Client: A phenylalanine on one of the target's helices sits among the loops of my nanobody. The target is a YbaB/EbfC family nucleoid-associated protein from Cumulibacter, possibly just one domain of it.

Its sequence is: MSTDDDHRGPPDDVQLQSMRSFAESLRGQFETLVSEGPRLAREAREVSVTERSSDGLVKVTVDPRGAILALDLDPRIYRRPDARALGESILDTIRRASEAAQERVLDIFEPVVPRDQMRVQLQGSPEDVLEDVQDRLNRREGM

The starting nanobody is: QVQLQESGGGLVQPGGSLRLSCAASGTTSRIILMGWYRQAPGKERELVASILNDSLILYAESVEGRFTISRDNVKNTLYLQMNSLKPEDTAMYYCRDILEDSWGQGTQVTVSS

Here is the predicted structure of the unmutated complex.
Amino acid sequence: MSTDDDHRGPPDDVQLQSMRSFAESLRGQFETLVSEGPRLAREAREVSVTERSSDGLVKVTVDPRGAILALDLDPRIYRRPDARALGESILDTIRRASEAAQERVLDIFEPVVPRDQMRVQLQGSPEDVLEDVQDRLNRREGM
Amino acid sequence: QVQLQESGGGLVQPGGSLRLSCAASGTTSRIILMGWYRQAPGKERELVASILNDSLILYAESVEGRFTISRDNVKNTLYLQMNSLKPEDTAMYYCRDILEDSWGQGTQVTVSS
């Protein structure tokens, strides 16, 4: 029984095992997303995040889609009125609330995309690993 | 809410081909995970193929190599090209937006000589 030796030479055993483990991990994550995704998405839709400005005068609550559920302003804003500073504080608080809501949604989906396991293989931060996986999953060419 | 409408089912002989379409409308998430499922009489609904956005695809073993899932982002339409059809492919076929957990009403595929 002879093997085919006229191709570009096979990867060594370490390379083959690494490629196979990565492919199996991606398939497993995808299968889990298909099976558990509806439950995780419902859980994510129930997320609400409340953020406050550093001085505590602005409080914003958002849902995971970025819709503002509440904006509360402390009466102390009238003690030294500054409309420009208040406007900037509100916008900053909204931005931080939206970012925190996105992080909550990513945390809910984390079991599908095990950030720590992917980080070891790709040597990046959890956010970088998640972006790399999303980019590969969304890539239209080179599939 | 996402609304899904399948079309393209019908009666076909073994070895024939059909192309199913699923038109989606309404609000969708940033991550779009769609799938085709089928249910034969007396059986549980089973996944046939799924696609994440435009690129990551999973097929049931029984249809791999014969079926092709694809998605048109401009038309917001999911397709299932079914080739080399067999009698065991006879079922009601459903489109699903998996993360929204929304189902279409189904389209019948019947493979019979």

What surrounds that ring?

Consultant: It is the target's Phe30, and the binder's Leu33, Leu52, Leu56 and Leu58 gather against it. In the binder's CDR3, Ile98 lies against target Val34 and Pro38, while Glu100 forms a salt bridge with target Arg45. Numbering is sequential along each chain, with no antibody scheme. Every structure and binding effect here is computed, not measured. Each trial is compared with the reference, meaning the best design so far.

Client: What happens with glycine in place of Ser50, in the binder's CDR2?

Consultant: Predicted affinity falls. The serine only grazes target Phe30 and Val34, and the variant has no reliable placement on the target. Such light contact explains little, though glycine may loosen the strand supporting the loop.

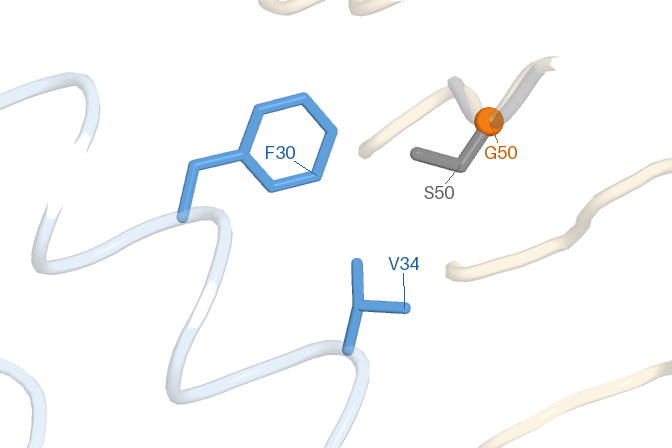
Glycine in place of Ser50, overlaid on the earlier pose, with the old side chain gray, the new residue orange and target Phe30 and Val34 blue. In every panel, a dashed line is a polar contact in that particular model; the text counts only contacts that most of the models share.

Client: And glycine in place of Asn53 together with arginine in place of Leu58, both in CDR2?

Consultant: The pair is predicted to weaken binding. Asn53 has no stable contact, whereas Leu58 rests against target Arg27, Phe30 and Glu31. The variant's pose is uncertain. A positive charge near target Arg27 could be unfavorable, but the two swaps cannot be separated.

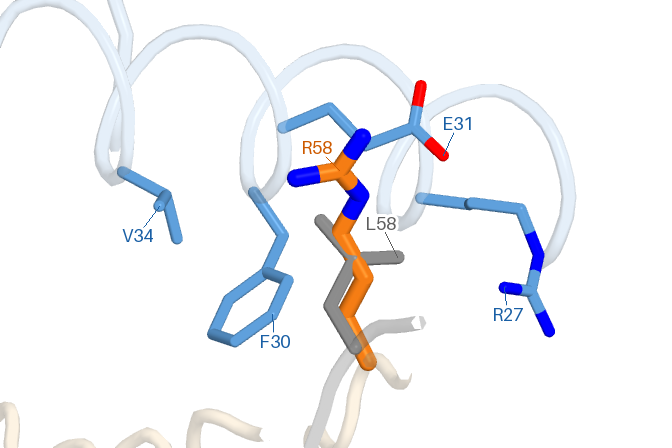
Arginine in place of Leu58, with target Arg27, Phe30, Glu31 and Val34.

Client: How about proline in place of the binder's Leu33, in CDR1?

Consultant: That design is predicted to bind worse. The leucine meets a hydrophobic patch of target Phe30, Leu33 and Val34, and with proline no dependable pose emerges. Proline has less reach and constrains the backbone, either of which could spoil the fit.

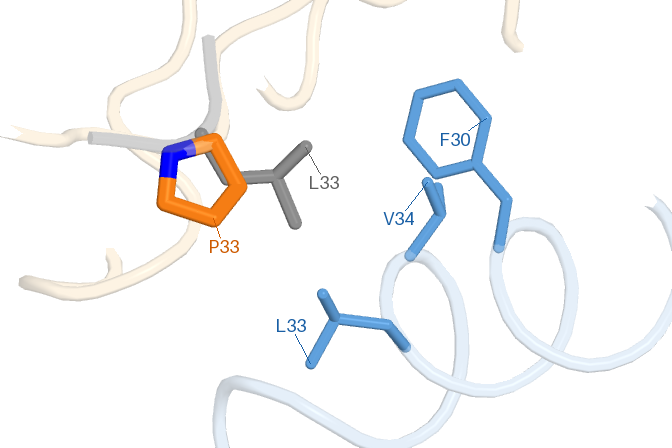
Proline in place of Leu33, overlaid on the earlier pose beside target Phe30, Leu33 and Val34.

Client: Back in CDR2, what of isoleucine in place of Asn53 with arginine in place of Asp54?

Consultant: Predicted affinity falls. Neither original residue holds a lasting contact, and the variant cannot be placed with confidence, so the contacts offer no explanation.

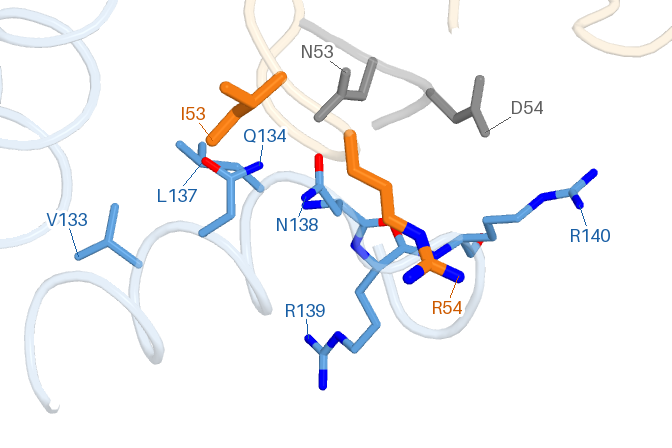
Isoleucine in place of Asn53 and arginine in place of Asp54, overlaid on the earlier pose with target Val133, Gln134 and Leu137 through Arg140.

Client: Suppose the only swap is glutamate in place of Leu58.

Consultant: Predicted affinity is about the same, so the starting design remains the reference. Glutamate still lies against target Arg27 and Phe30, loses the contact with Glu31 and adds a salt bridge to Arg27. The new charge pair may simply offset the leucine's hydrophobic contribution.

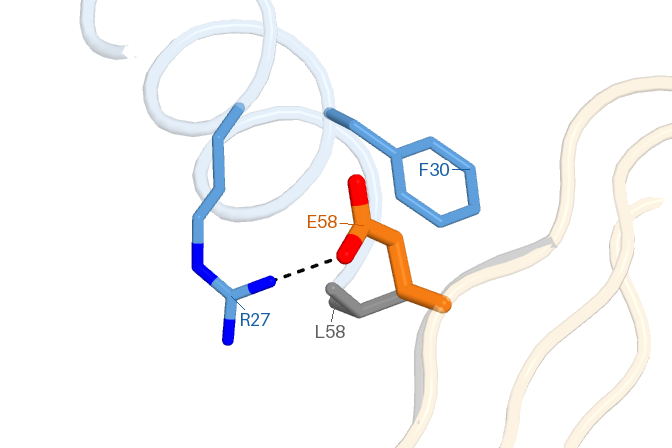
Glutamate in place of Leu58 near target Arg27 and Phe30, with the old binder overlaid on the new pose.

Client: What does phenylalanine in place of Ser29 do in CDR1?

Consultant: It is predicted to strengthen binding, and this design becomes the reference. The serine makes no consistent contact, but the ring reaches target Ala41, Ala44 and Arg45. Small alanines leave room on a helix face, and arginine has a hydrocarbon stem, so the gain probably comes from burying nonpolar surface.

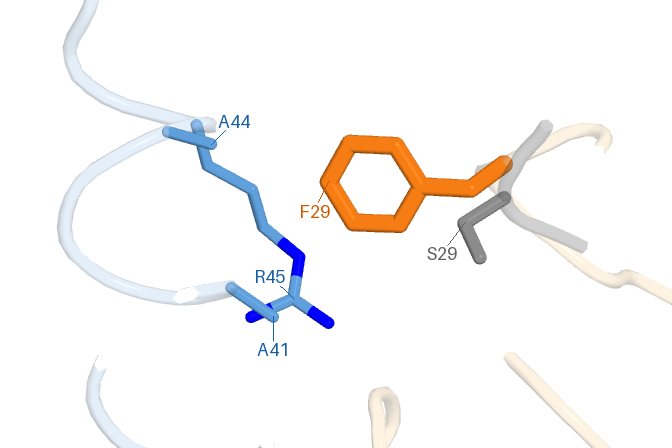
Phenylalanine in place of Ser29 near target Ala41, Ala44 and Arg45, with the old binder overlaid on the new pose.

Client: How does it fare with methionine in place of Leu56 in CDR2, plus asparagine in place of Arg96 in CDR3?

Consultant: The variant is predicted to bind worse. Leu56 sits against target Phe30, Arg96 just brushes target Pro38, and after the swaps the pose is unreliable. A more flexible side chain on the ring or lost support for CDR3 could be responsible.

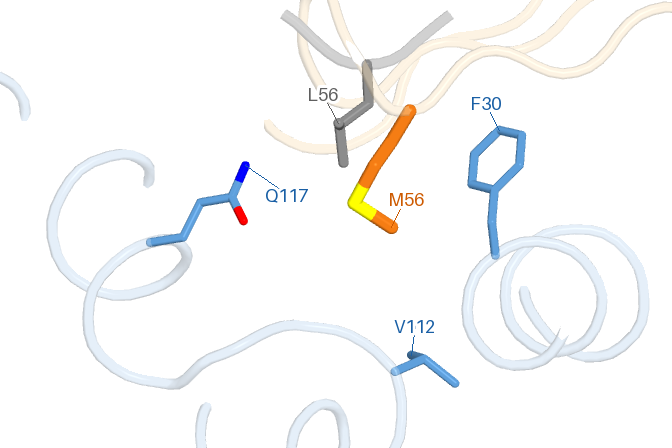
Methionine in place of Leu56, with target Phe30, Val112 and Gln117.

Client: And tyrosine in place of Ile32, in CDR1?

Consultant: Predicted binding is essentially unchanged, and the reference keeps its isoleucine. The pose shifts, but neither side chain engages the target steadily, so the larger ring apparently adds nothing in this setting.

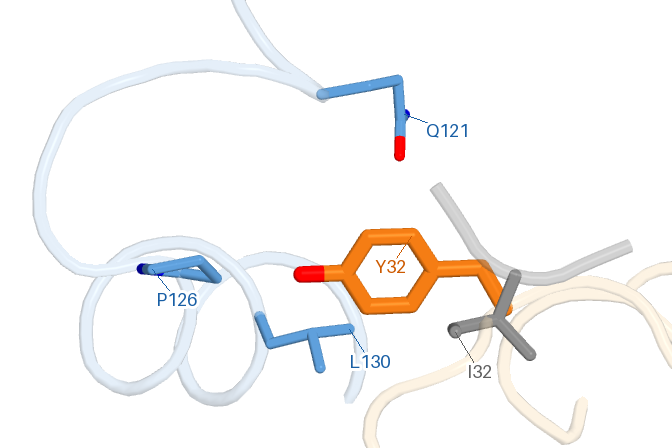
Tyrosine in place of Ile32, with target Gln121, Pro126 and Leu130.

Client: What about phenylalanine in place of Ile51, in CDR2?

Consultant: Predicted affinity falls sharply. Ile51 hardly reaches target Phe30, yet the variant has no trustworthy pose. This position usually points into a nanobody's own core, where a bulky ring might distort the loop.

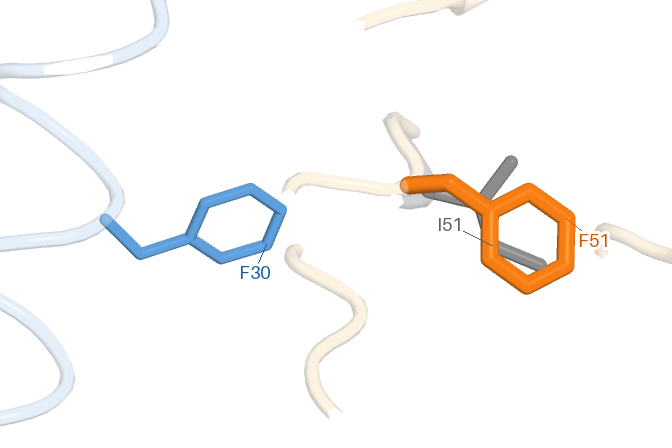
Phenylalanine in place of Ile51, overlaid on the earlier pose beside target Phe30.

Client: Now take glycine in place of the binder's Arg30, in CDR1.

Consultant: Predicted affinity rises, making this the new reference. The arginine skims target Gln121 through Gly124, while glycine skims only Gln121. The pose shifts: binder Thr28 now lies against target Arg45 and Arg65, and binder Phe29 reaches target Val105. In exchange, the binder's Leu33, Leu52 and Ile98 lose contact with target Val34, Phe30 and Pro38, respectively. Removing a long side chain and freeing the backbone may let CDR1 settle more closely.

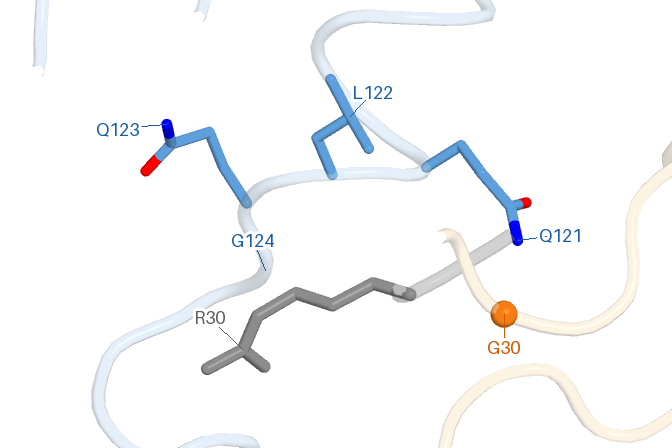
Glycine in place of Arg30, with target Gln121, Leu122, Gln123 and Gly124.

Client: In the same loop, what comes of isoleucine in place of Thr28?

Consultant: It is predicted to weaken binding. Both residues rest against target Arg45 and Arg65 and make a backbone hydrogen bond to Arg65, so the contacts do not account for the difference. Threonine's smaller, partly polar side chain may suit those charged neighbors better.

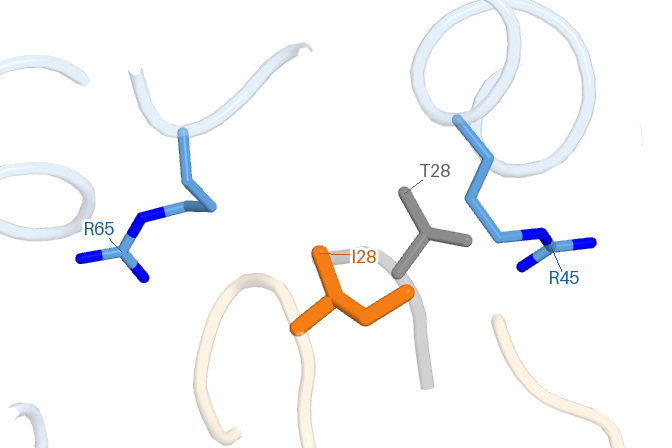
Isoleucine in place of Thr28, with target Arg45 and Arg65.

Client: And serine in place of Phe29, restoring the original residue?

Consultant: The design is predicted to bind far worse. In the reference, the ring occupies a pocket of target Ala44, Arg45, Pro64, Val105, Phe109, Met118 and Leu122, and the residue's backbone hydrogen-bonds to target Gln121. With serine, no convincing pose remains. The ring appears to anchor this arrangement.

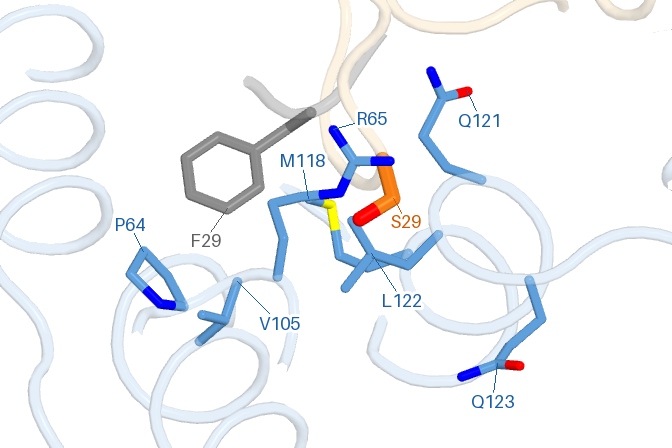
Serine in place of Phe29, overlaid on the earlier pose with target residues including Pro64, Val105, Met118 and Leu122.

Client: What about arginine in place of Phe29?

Consultant: Predicted affinity falls steeply. The binder adopts a different pose, in which the arginine has no lasting contact with the target. Size alone seems insufficient, probably because a largely hydrophobic pocket bordered by target Arg45 is a poor home for a positive charge.

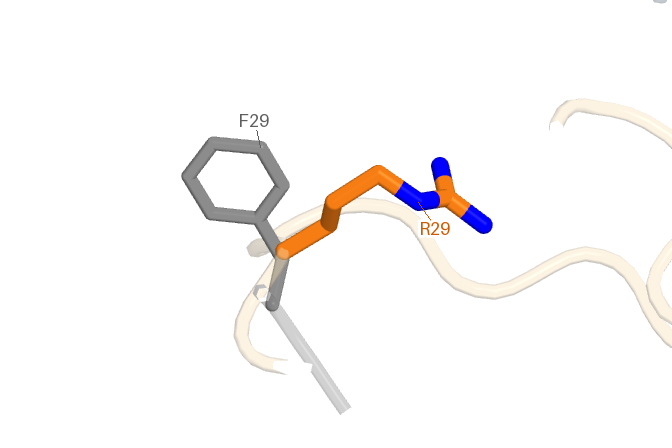
Arginine in place of Phe29, with the old binder overlaid on the new pose and no target residue near enough to draw.

Client: How does aspartate in place of Thr28 fare?

Consultant: It is predicted to weaken binding greatly. Aspartate forms a salt bridge with target Arg65, and binder Asp101 gains contact with target Pro38. However, position 28 loses both its contact with Arg45 and its backbone bond to Arg65. Binder Phe29 leaves target Pro64, and the backbone bonds from binder Phe29 and Ile31 to target Gln121 disappear. The charge pair seems to come at the cost of the whole loop's seating.

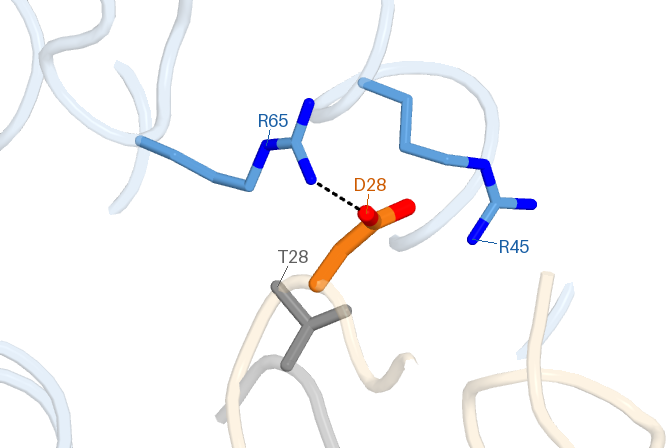
Aspartate in place of Thr28, with target Arg45 and Arg65.

Client: Consider phenylalanine in place of Ile32 in CDR1, with isoleucine in place of Leu99 in CDR3.

Consultant: Together they are predicted to bind much worse. Position 32, now at the interface, touches target Met118 and Gln121 with either side chain. Position 99 keeps target Gly37 but trades Phe109 for the target's Leu33. Binder Leu33 regains target Val34, while binder Asn73 loses a hydrogen bond to target Gln121. Shape may matter here as much as hydrophobicity, though neither swap can be blamed alone.

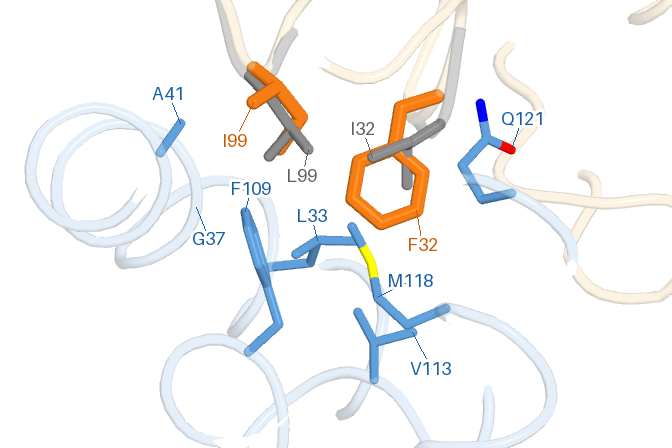
Phenylalanine in place of Ile32 and isoleucine in place of Leu99, with target residues including Leu33, Gly37, Phe109, Met118 and Gln121.

Client: And alanine in place of Thr28?

Consultant: Predicted affinity falls a long way. Alanine still touches target Arg45 but loses Arg65, backbone bond included, and binder Ile31 loses its backbone bond to target Gln121. Threonine and isoleucine both keep these bonds, whereas alanine and aspartate do not, which suggests that branching next to the backbone helps hold the loop's shape.

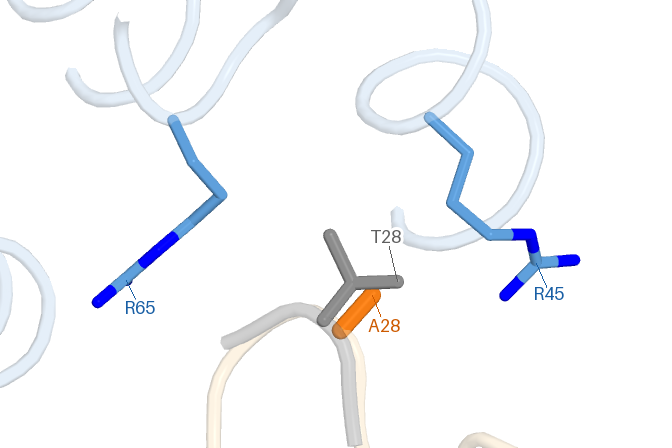
Alanine in place of Thr28, with target Arg45 and Arg65.

Client: In CDR2, what about glutamine in place of Ser50 with leucine in place of Asn53?

Consultant: This pair is predicted to strengthen binding and is carried forward as the reference. Position 50 lies against target Phe30 before and after. Position 53 exchanges a hydrogen bond to target Gln117 for packing against Gln117 and Gln121, and binder Leu99 gains target Ala41. Leucine plausibly covers the glutamines' nonpolar stems, but this trial cannot divide the credit.

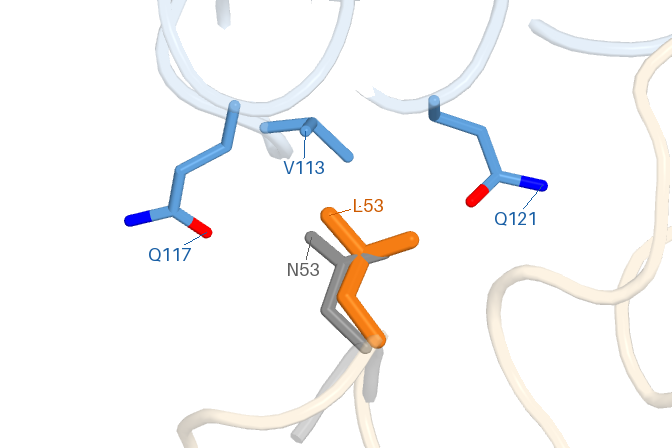
Leucine in place of Asn53, with target Val113, Gln117 and Gln121.

Client: Then what of serine in place of Leu53?

Consultant: Predicted affinity falls. Serine merely grazes target Gln117. Binder Phe29 also loses its backbone bond to target Gln121, binder Ile32 leaves target Phe109, and binder Leu99 leaves target Ala41. Leucine's bulk therefore seems to steady the neighboring loops, although this compares it only with serine, not with the original asparagine.

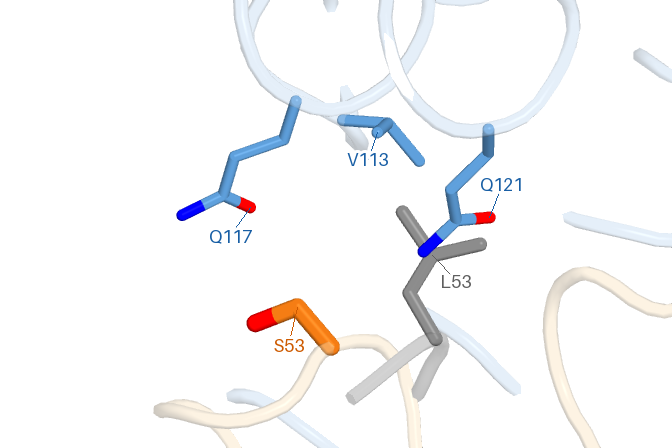
Serine in place of Leu53, with target Val113, Gln117 and Gln121.

Client: Which design comes out best overall?

Consultant: The one carrying Phe29, Gly30, Gln50 and Leu53. It is predicted to bind far better than the starting nanobody, and its interface is modelled with confidence.

Its sequence is: QVQLQESGGGLVQPGGSLRLSCAASGTTFGIILMGWYRQAPGKERELVAQILLDSLILYAESVEGRFTISRDNVKNTLYLQMNSLKPEDTAMYYCRDILEDSWGQGTQVTVSS

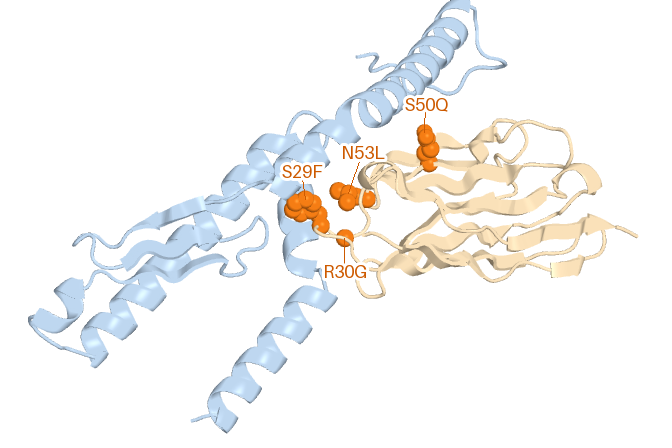
The whole final complex, with the target pale blue, the binder pale orange and side chains that differ from the start as orange spheres.

Client: So what does this target want from a binder?

Consultant: Above all, the predictions favor an aromatic anchor at binder position 29, in the pocket around target Val105, Phe109, Met118 and Leu122. Beside it they favor threonine at 28, against target Arg45 and Arg65, and glycine at 30. Target Gln121 is a hub for hydrogen bonds, from the backbone of binder residues 29 and 31 and from framework Arg71 and Asn73.

The favored design also covers target Phe30 with binder Leu33, Gln50, Leu56 and Leu58, and sets Leu53 against target Gln117 and Gln121. Binder Ile32 and Leu99 both meet target Phe109, while Glu100 keeps its salt bridge to target Arg45.

The predictions argue against serine or arginine at binder position 29, isoleucine, alanine or aspartate at 28, proline at 33, glycine at 50, phenylalanine at 51 and serine at 53. Added salt bridges bring no predicted gain at 28 or 58, so the preference is for well-fitted nonpolar contacts that preserve CDR1's backbone hydrogen bonds.